User: The target is a copper-binding protein from Burkholderiales, possibly one domain of it: MKHLITVAGLAIYCLGMNPVQAHGNAKPQHGGIVQKANDLSFELVVQADGATIYMMDHDKPMATKGITGKLTVLQGTKKSEADIKEGGDNTLRVMGVNLGKGDKLVAALSNVNGKSMTVRFTIK

The starting nanobody is: QVQLVESGGGLVQAGGSLRLSCAASGFTGGRPNMYWYRQAPGKEREWVAAIYRDGGRTEYADSVKGRFTISRDNAKNTVYLQMNSLKPEDTAVYYCYVLRGGEYWGQGTQVTVSA

Predicted complex (target, then binder):
Amino acid sequence: MKHLITVAGLAIYCLGMNPVQAHGNAKPQHGGIVQKANDLSFELVVQADGATIYMMDHDKPMATKGITGKLTVLQGTKKSEADIKEGGDNTLRVMGVNLGKGDKLVAALSNVNGKSMTVRFTIK
Amino acid sequence: QVQLVESGGGLVQAGGSLRLSCAASGFTGGRPNMYWYRQAPGKEREWVAAIYRDGGRTEYADSVKGRFTISRDNAKNTVYLQMNSLKPEDTAVYYCYVLRGGEYWGQGTQVTVSA
Repeated sequence: MKHLITVAGLAIYCLGMNPVQAHGNAKPQHGGIVQKANDLSFELVVQADGATIYMMDHDKPMATKGITGKLTVLQGTKKSEADIKEGGDNTLRVMGVNLGKGDKLVAALSNVNGKSMTVRFTIK
Repeated sequence: QVQLVESGGGLVQAGGSLRLSCAASGFTGGRPNMYWYRQAPGKEREWVAAIYRDGGRTEYADSVKGRFTISRDNAKNTVYLQMNSLKPEDTAVYYCYVLRGGEYWGQGTQVTVSA
């Protein structure tokens, strides 16, 4: 099966265009970019003033209450940051950034099942 | 206050059809995403279908794609699972599920498909 590698050292073996499929819902559910880490799925959906990140634990939505973080955005040589906040249900919400093709993102999350973790995205 | 009320289960011959309903009430913040899961005897609960509040988009497990259709009646706050071309392996307890502040499951409705 095809393996697409996302740059950044963590989960290098995961995809961009033709993702490695794990059991459960590896496919985008909301038309976004899916990254997997620690048996969780993170689907980032770009919006006009930021992004929404949908969290899944296997094939079930995961509650995001209490999760916080920072999104670091690299646009060429420009670096910016925005807060990541719970957005209700299984969503995290990021506001105050304009995301576009080629942007590299690092989501540093706290309180994900009591632990910190990092998830990286590249906007297609 | 939050309630999920399922109905429509029963006994049906292979090749037949059933329509399950899940009436959702007591949710705030708009209509929730709605999910159907099922649990066959001796097996783990598995996802079947989803309908999302945004645009009413739908997703299905591969095992039911093309045979099952999830739909929503927004006026009644009710989600349906139309199950066609039923097979004995579709025999299970079917559950509706919502995540809104917490997890909410219906009590389940039995679907039995006889050969």

Where does it sit?

Advisor: The site covers target loop residues Ala26 to His30, Asp59 to Ala63, Lys65, Asp89 and Asn90, plus strand residues Gly87, Gly88 and Thr91. Numbering is sequential along each chain, not an antibody scheme. Replaced residues are always the nanobody's, and their contact partners the target's. All structures and binding effects here are computed, not measured.

User: What happens with leucine in place of Tyr52 and tyrosine in place of Glu59, both in CDR2?

Advisor: The variant ranks far lower, with no reliable binding geometry. Tyr52 hydrogen-bonds to Gln29 and rests against His30, while Glu59 only grazes Gln29. Leucine lacks the ring and hydroxyl, which may matter, but either replacement could be responsible.

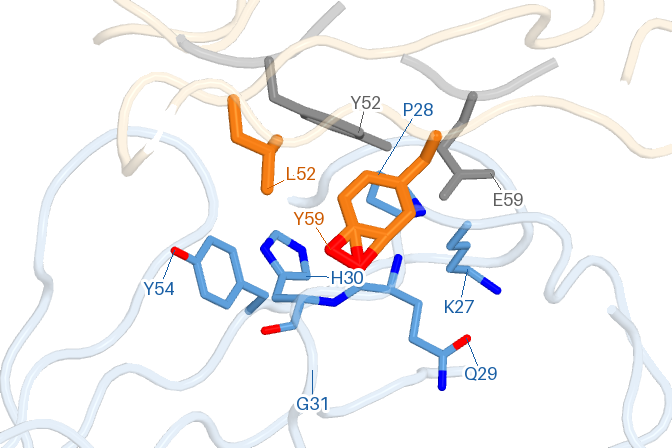
Leu52 and Tyr59 near target Gln29 and His30, with old side chains gray, new ones orange and target residues blue. These views use one predicted model apiece and draw its polar contacts as dashes; some don't hold up in repeat predictions, and the text doesn't count them.

User: And valine in place of Met34 in CDR1, with threonine in place of Asp54 in CDR2?

Advisor: The modelled interaction gets stronger, and this variant becomes the current lead. Neither position keeps a steady hold on the target before or after, so contacts do not explain the gain.

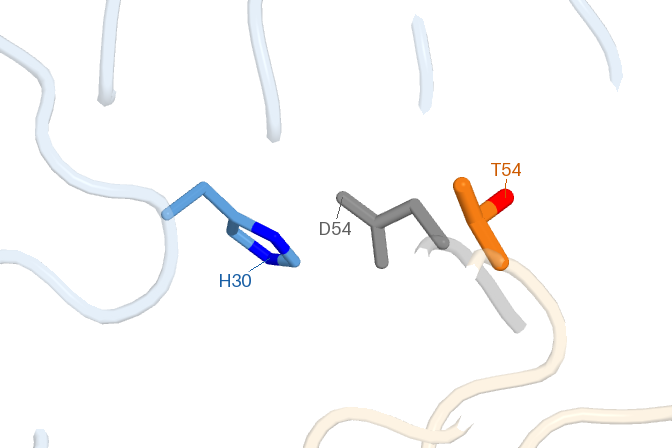
Threonine in place of Asp54, with target His30.

User: What about threonine in place of Val34 and valine in place of Arg100 in CDR3?

Advisor: This is predicted to bind much worse, and no dependable complex emerges. Val34 has no stable partner, but Arg100 forms a salt bridge with Asp89. Uncharged valine cannot do that, a plausible cause.

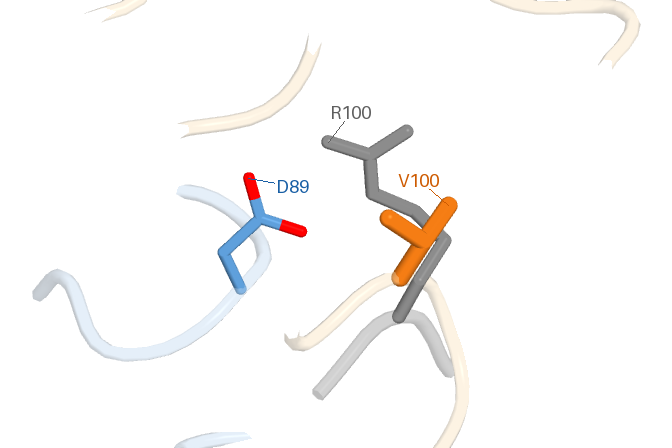
Valine in place of Arg100, with target Asp89.

User: How about lysine in place of Arg31 in CDR1 and proline in place of Leu99 in CDR3?

Advisor: The pair is predicted to strengthen binding and joins Val34 and Thr54 in the current lead. Position 31 has no lasting contact either way. Leu99 lies against Pro61, Met62, Ala63, Asp89 and Asn90; proline keeps Pro61 and Asn90 and adds a backbone-to-backbone hydrogen bond with Asn90.

The nanobody also shifts. Its Asn33 gains hydrogen bonds to Asp89 and Asn90, while its Tyr37 and Trp47 stop packing against Asp59, and Trp47 loses its hydrogen bond there. Proline's rigid ring may favor this seating, though its effect is not separated from lysine's.

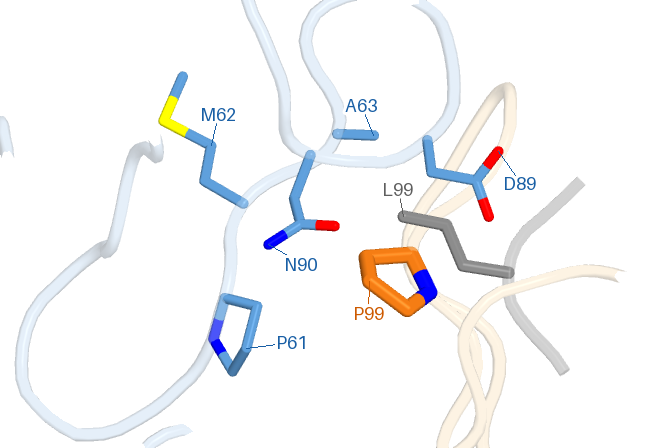
Proline in place of Leu99, with target Pro61 to Ala63, Asp89 and Asn90.

User: Lysine in place of Asn33 in CDR1, and asparagine in place of Arg100?

Advisor: The variant falls far below the current lead, with its placement uncertain. Both original residues hold Asp89, and Asn33 also hydrogen-bonds to Asn90. Lysine may be too long for that role, and asparagine cannot form the salt bridge.

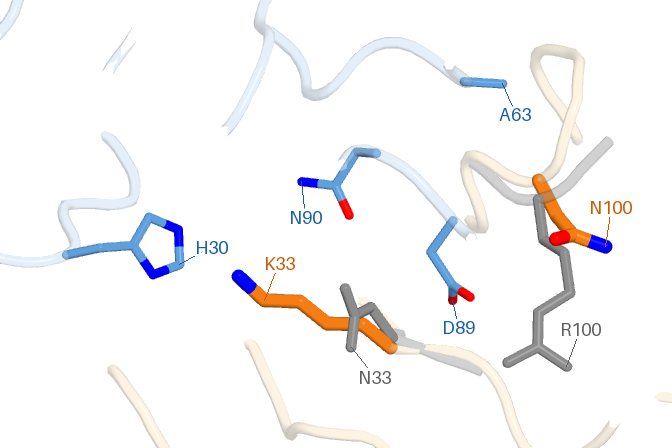
Lys33 and Asn100 overlaid on the lead's pose, near target Asp89 and Asn90.

User: Phenylalanine in place of Tyr35 in CDR1, and tyrosine in place of Arg57 in CDR2?

Advisor: These are predicted to be very damaging, leaving no convincing fit. Tyr35 contacts Pro28 and Pro61 and hydrogen-bonds to Asn90; Arg57 hydrogen-bonds to His30. Phenylalanine keeps the ring but drops the hydroxyl, so lost polar contacts may contribute.

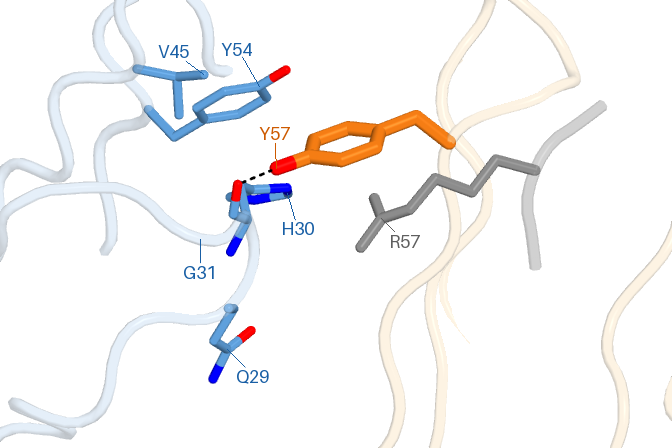
Tyrosine in place of Arg57, near target Gln29 and His30.

User: Leucine back in place of Pro99, with proline in place of Glu103 in CDR3?

Advisor: The modelled interaction gets much weaker, and its geometry is unresolved. Leu99 is accommodated in earlier leads, so suspicion falls more on losing Glu103, which pairs with Lys60 and hydrogen-bonds to the Ala63 backbone.

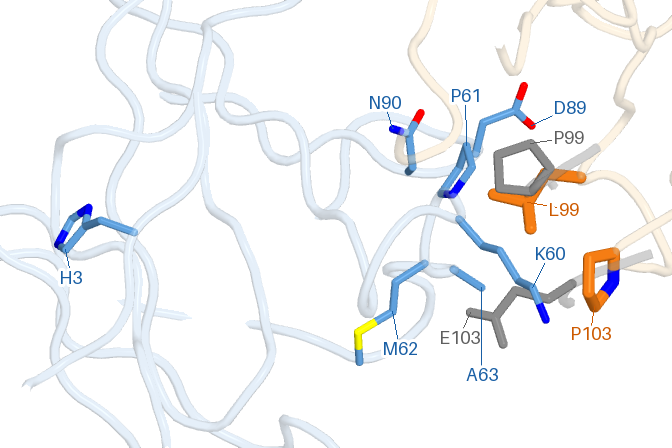
Leu99 and Pro103 near target Lys60 to Ala63 and Asn90.

User: Glycine in place of Tyr97 and aspartate in place of Tyr104, both in CDR3?

Advisor: This ranks far lower and has no trustworthy placement. Tyr104 has no steady partner, but Tyr97 lies against Lys60 and Pro61 and hydrogen-bonds to the Pro61 backbone. Glycine removes that whole side chain.

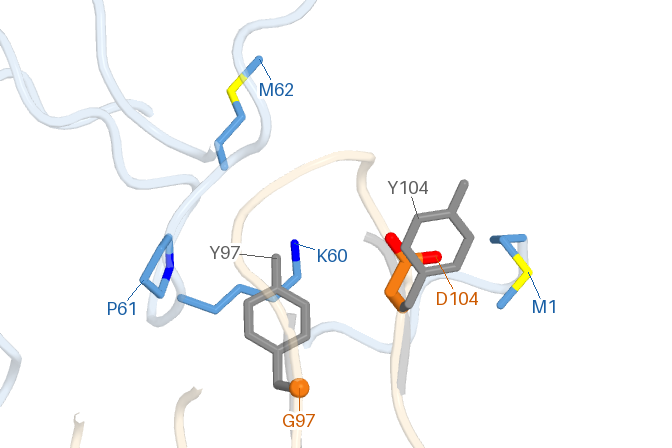
Gly97 and Asp104 overlaid on the lead's pose, near target Lys60 and Pro61.

User: Histidine in place of Arg57, with asparagine in place of Arg100?

Advisor: Predicted binding is much worse, without a settled arrangement. Shorter histidine may not reach His30, and the charge pairing with Asp89 is again removed.

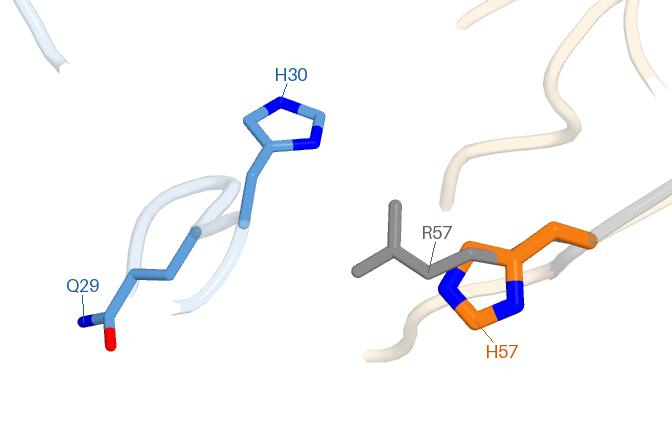
Histidine in place of Arg57, overlaid on the lead's pose near target Gln29 and His30.

User: Isoleucine in place of Tyr97, and leucine in place of Glu103?

Advisor: The pair is predicted to weaken binding sharply, and the complex is poorly defined. These hydrocarbon side chains can neither pair with Lys60 nor supply the hydrogen bonds to the Pro61 and Ala63 backbones.

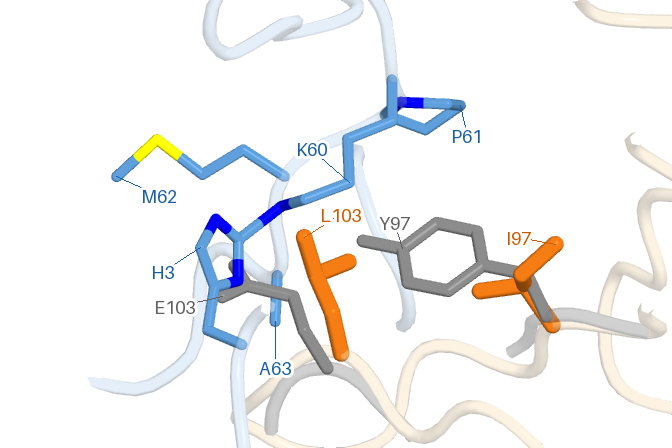
Ile97 and Leu103 overlaid on the lead's pose, near target Lys60 to Ala63.

User: Phenylalanine in place of Pro99, and isoleucine in place of Gly101 in CDR3?

Advisor: The variant ranks much lower, with no clear docking position. Pro99 fits against Pro61 and Asn90, and Gly101 just brushes Ala63 and Lys65. Added bulk could crowd the interface or reshape the loop.

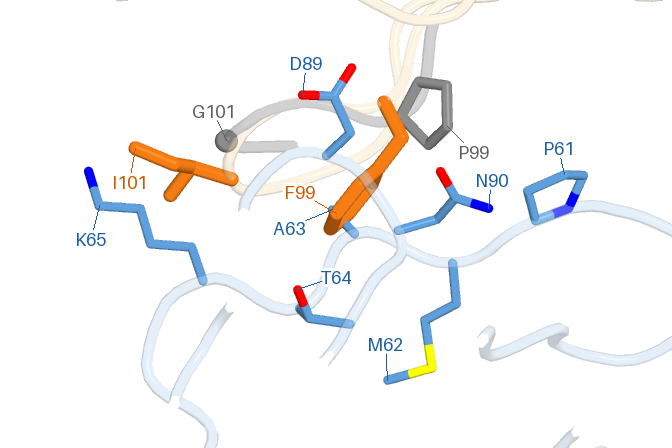
Phe99 and Ile101 overlaid on the lead's pose, near target Pro61, Ala63, Lys65 and Asn90.

User: Lysine in place of Tyr35, and arginine in place of Tyr97?

Advisor: This is predicted to be severely damaging, and no credible fit appears. Both rings that meet Pro61 give way to flexible, positive side chains, which may also be repelled by Lys60.

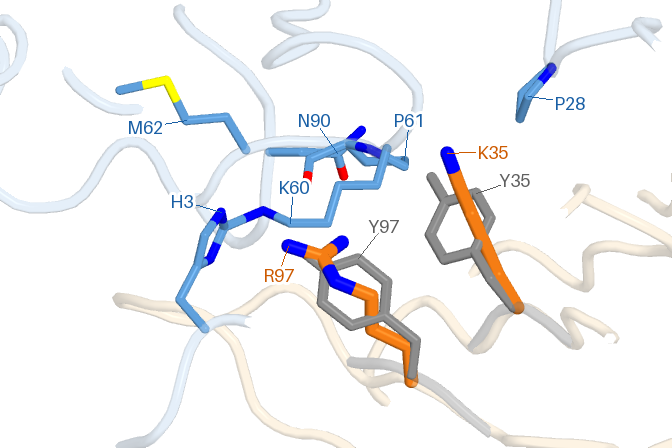
Lys35 and Arg97 overlaid on the lead's pose, near target Pro28, Lys60 and Pro61.

User: Glycine in place of Arg100, and aspartate in place of Glu103?

Advisor: The modelled interaction weakens greatly, with the orientation left in doubt. Glycine cannot bridge to Asp89. Aspartate keeps the negative charge but may fall short of Lys60 and Ala63.

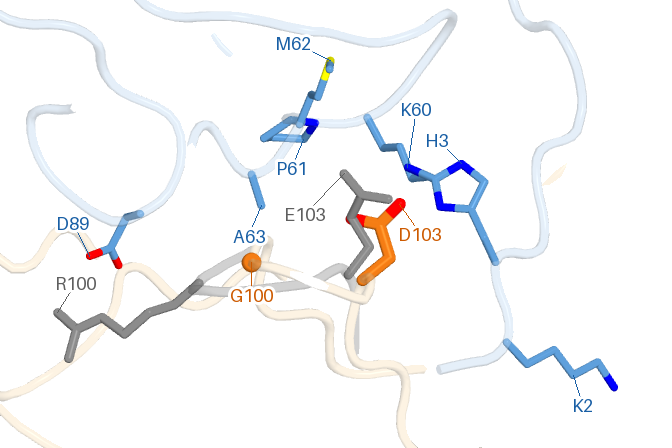
Gly100 and Asp103 overlaid on the lead's pose, near target Lys60, Ala63 and Asp89.

User: Histidine in place of Tyr35, and threonine in place of Tyr97?

Advisor: It is predicted to bind far worse and finds no reliable seat. Both can hydrogen-bond, but probably lack tyrosine's reach and its broad surface against Pro61.

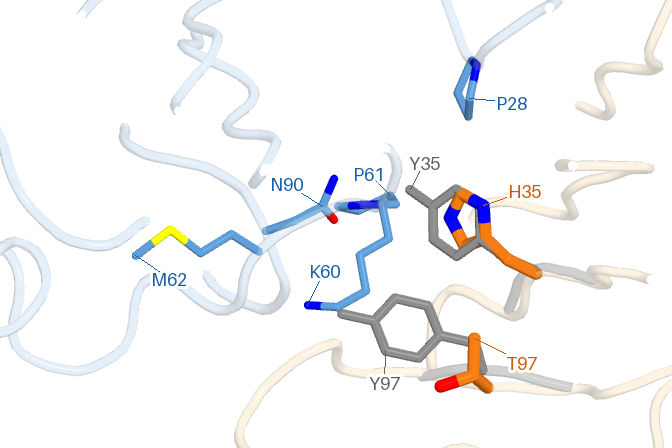
His35 and Thr97 overlaid on the lead's pose, near target Pro28, Pro61 and Asn90.

User: Isoleucine in place of Tyr35, and valine in place of Tyr104?

Advisor: The variant ranks far lower, and the nanobody docks differently. Ile35 meets Ala48 and Asp49 instead of Pro28, Pro61 and Asn90, while position 104 still has no steady partner. Tyr35 may help anchor the lead's orientation.

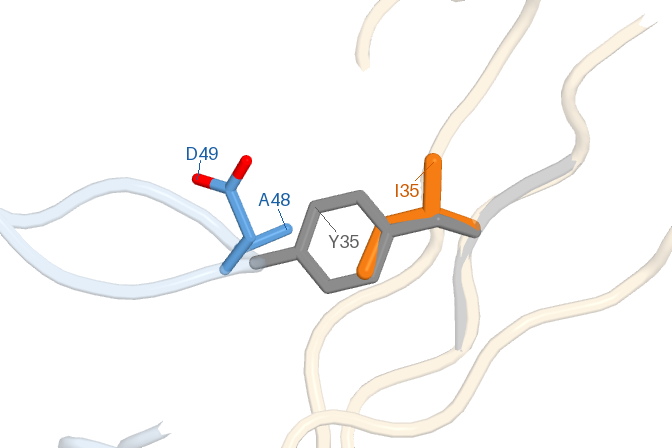
Isoleucine in place of Tyr35, with the old binder overlaid on the new pose near target Ala48 and Asp49.

User: Tyrosine in place of Glu59, and methionine in place of Gly101?

Advisor: These are predicted to weaken binding greatly, leaving the placement uncertain. In the current lead, Glu59 rests on Pro28 and Gln29 and hydrogen-bonds to the Gln29 backbone. Tyrosine may disrupt that fit, and methionine may crowd Ala63 and Lys65.

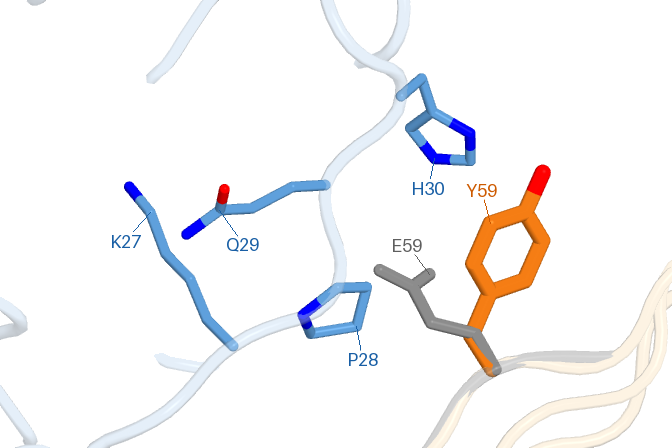
Tyrosine in place of Glu59, overlaid on the lead's pose near target Pro28 and Gln29.

User: Lysine in place of Tyr52, and leucine in place of Tyr104?

Advisor: This ranks much lower, with no dependable geometry. Tyr52's ring lies against His30, a contact flexible lysine may reproduce poorly. An indirect effect from position 104 is also possible.

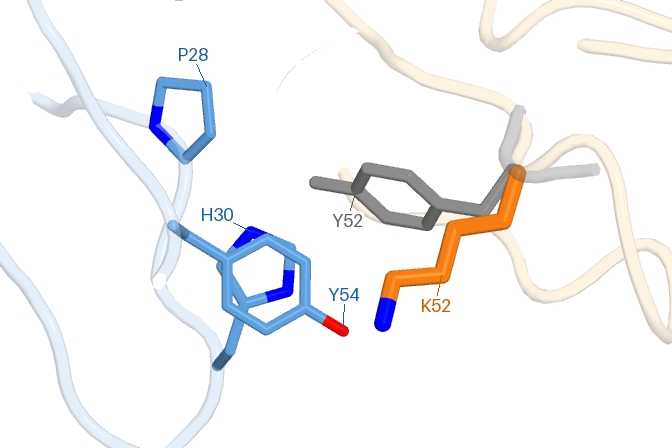
Lysine in place of Tyr52, overlaid on the lead's pose near target Pro28 and His30.

User: Which design is best overall?

Advisor: The one carrying Lys31, Val34, Thr54 and Pro99. It ranks far higher than the start, and its interface is confidently predicted.

Its sequence is: QVQLVESGGGLVQAGGSLRLSCAASGFTGGKPNVYWYRQAPGKEREWVAAIYRTGGRTEYADSVKGRFTISRDNAKNTVYLQMNSLKPEDTAVYYCYVPRGGEYWGQGTQVTVSA

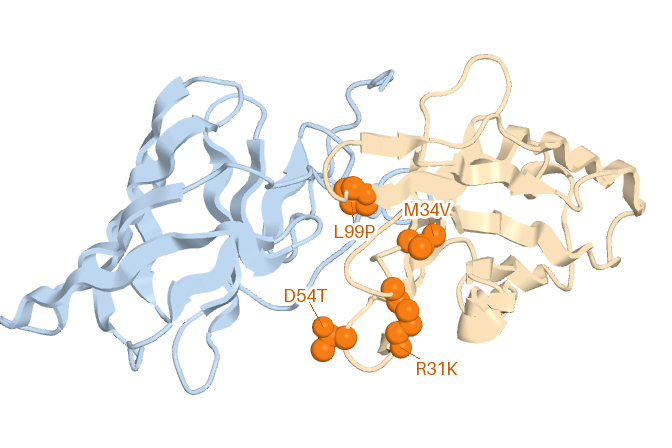
The final complex, with the target pale blue, the binder pale orange and side chains that differ from the start as orange spheres.

User: What does this target want from a binder?

Advisor: The predictions favor aromatic rings with hydroxyls around target Pro61, supplied by binder Tyr35 and Tyr97, and compact proline at binder position 99 beside target Asn90. They favor complementary charges: binder Arg100 and Arg53 with target Asp89, binder Glu103 with target Lys60, and framework Arg45 with target Asp59. Binder Asn33 adds hydrogen bonds to target Asp89 and Asn90, while binder Tyr52, Arg57, Glu59 and framework Trp47 hold the target loop from Ala26 to His30.

They disfavor removing those tyrosines, neutralizing or shortening the charged side chains at binder positions 57, 100 and 103, and adding bulk at 99 and 101. Because replacements come in pairs, each single-position preference remains an inference.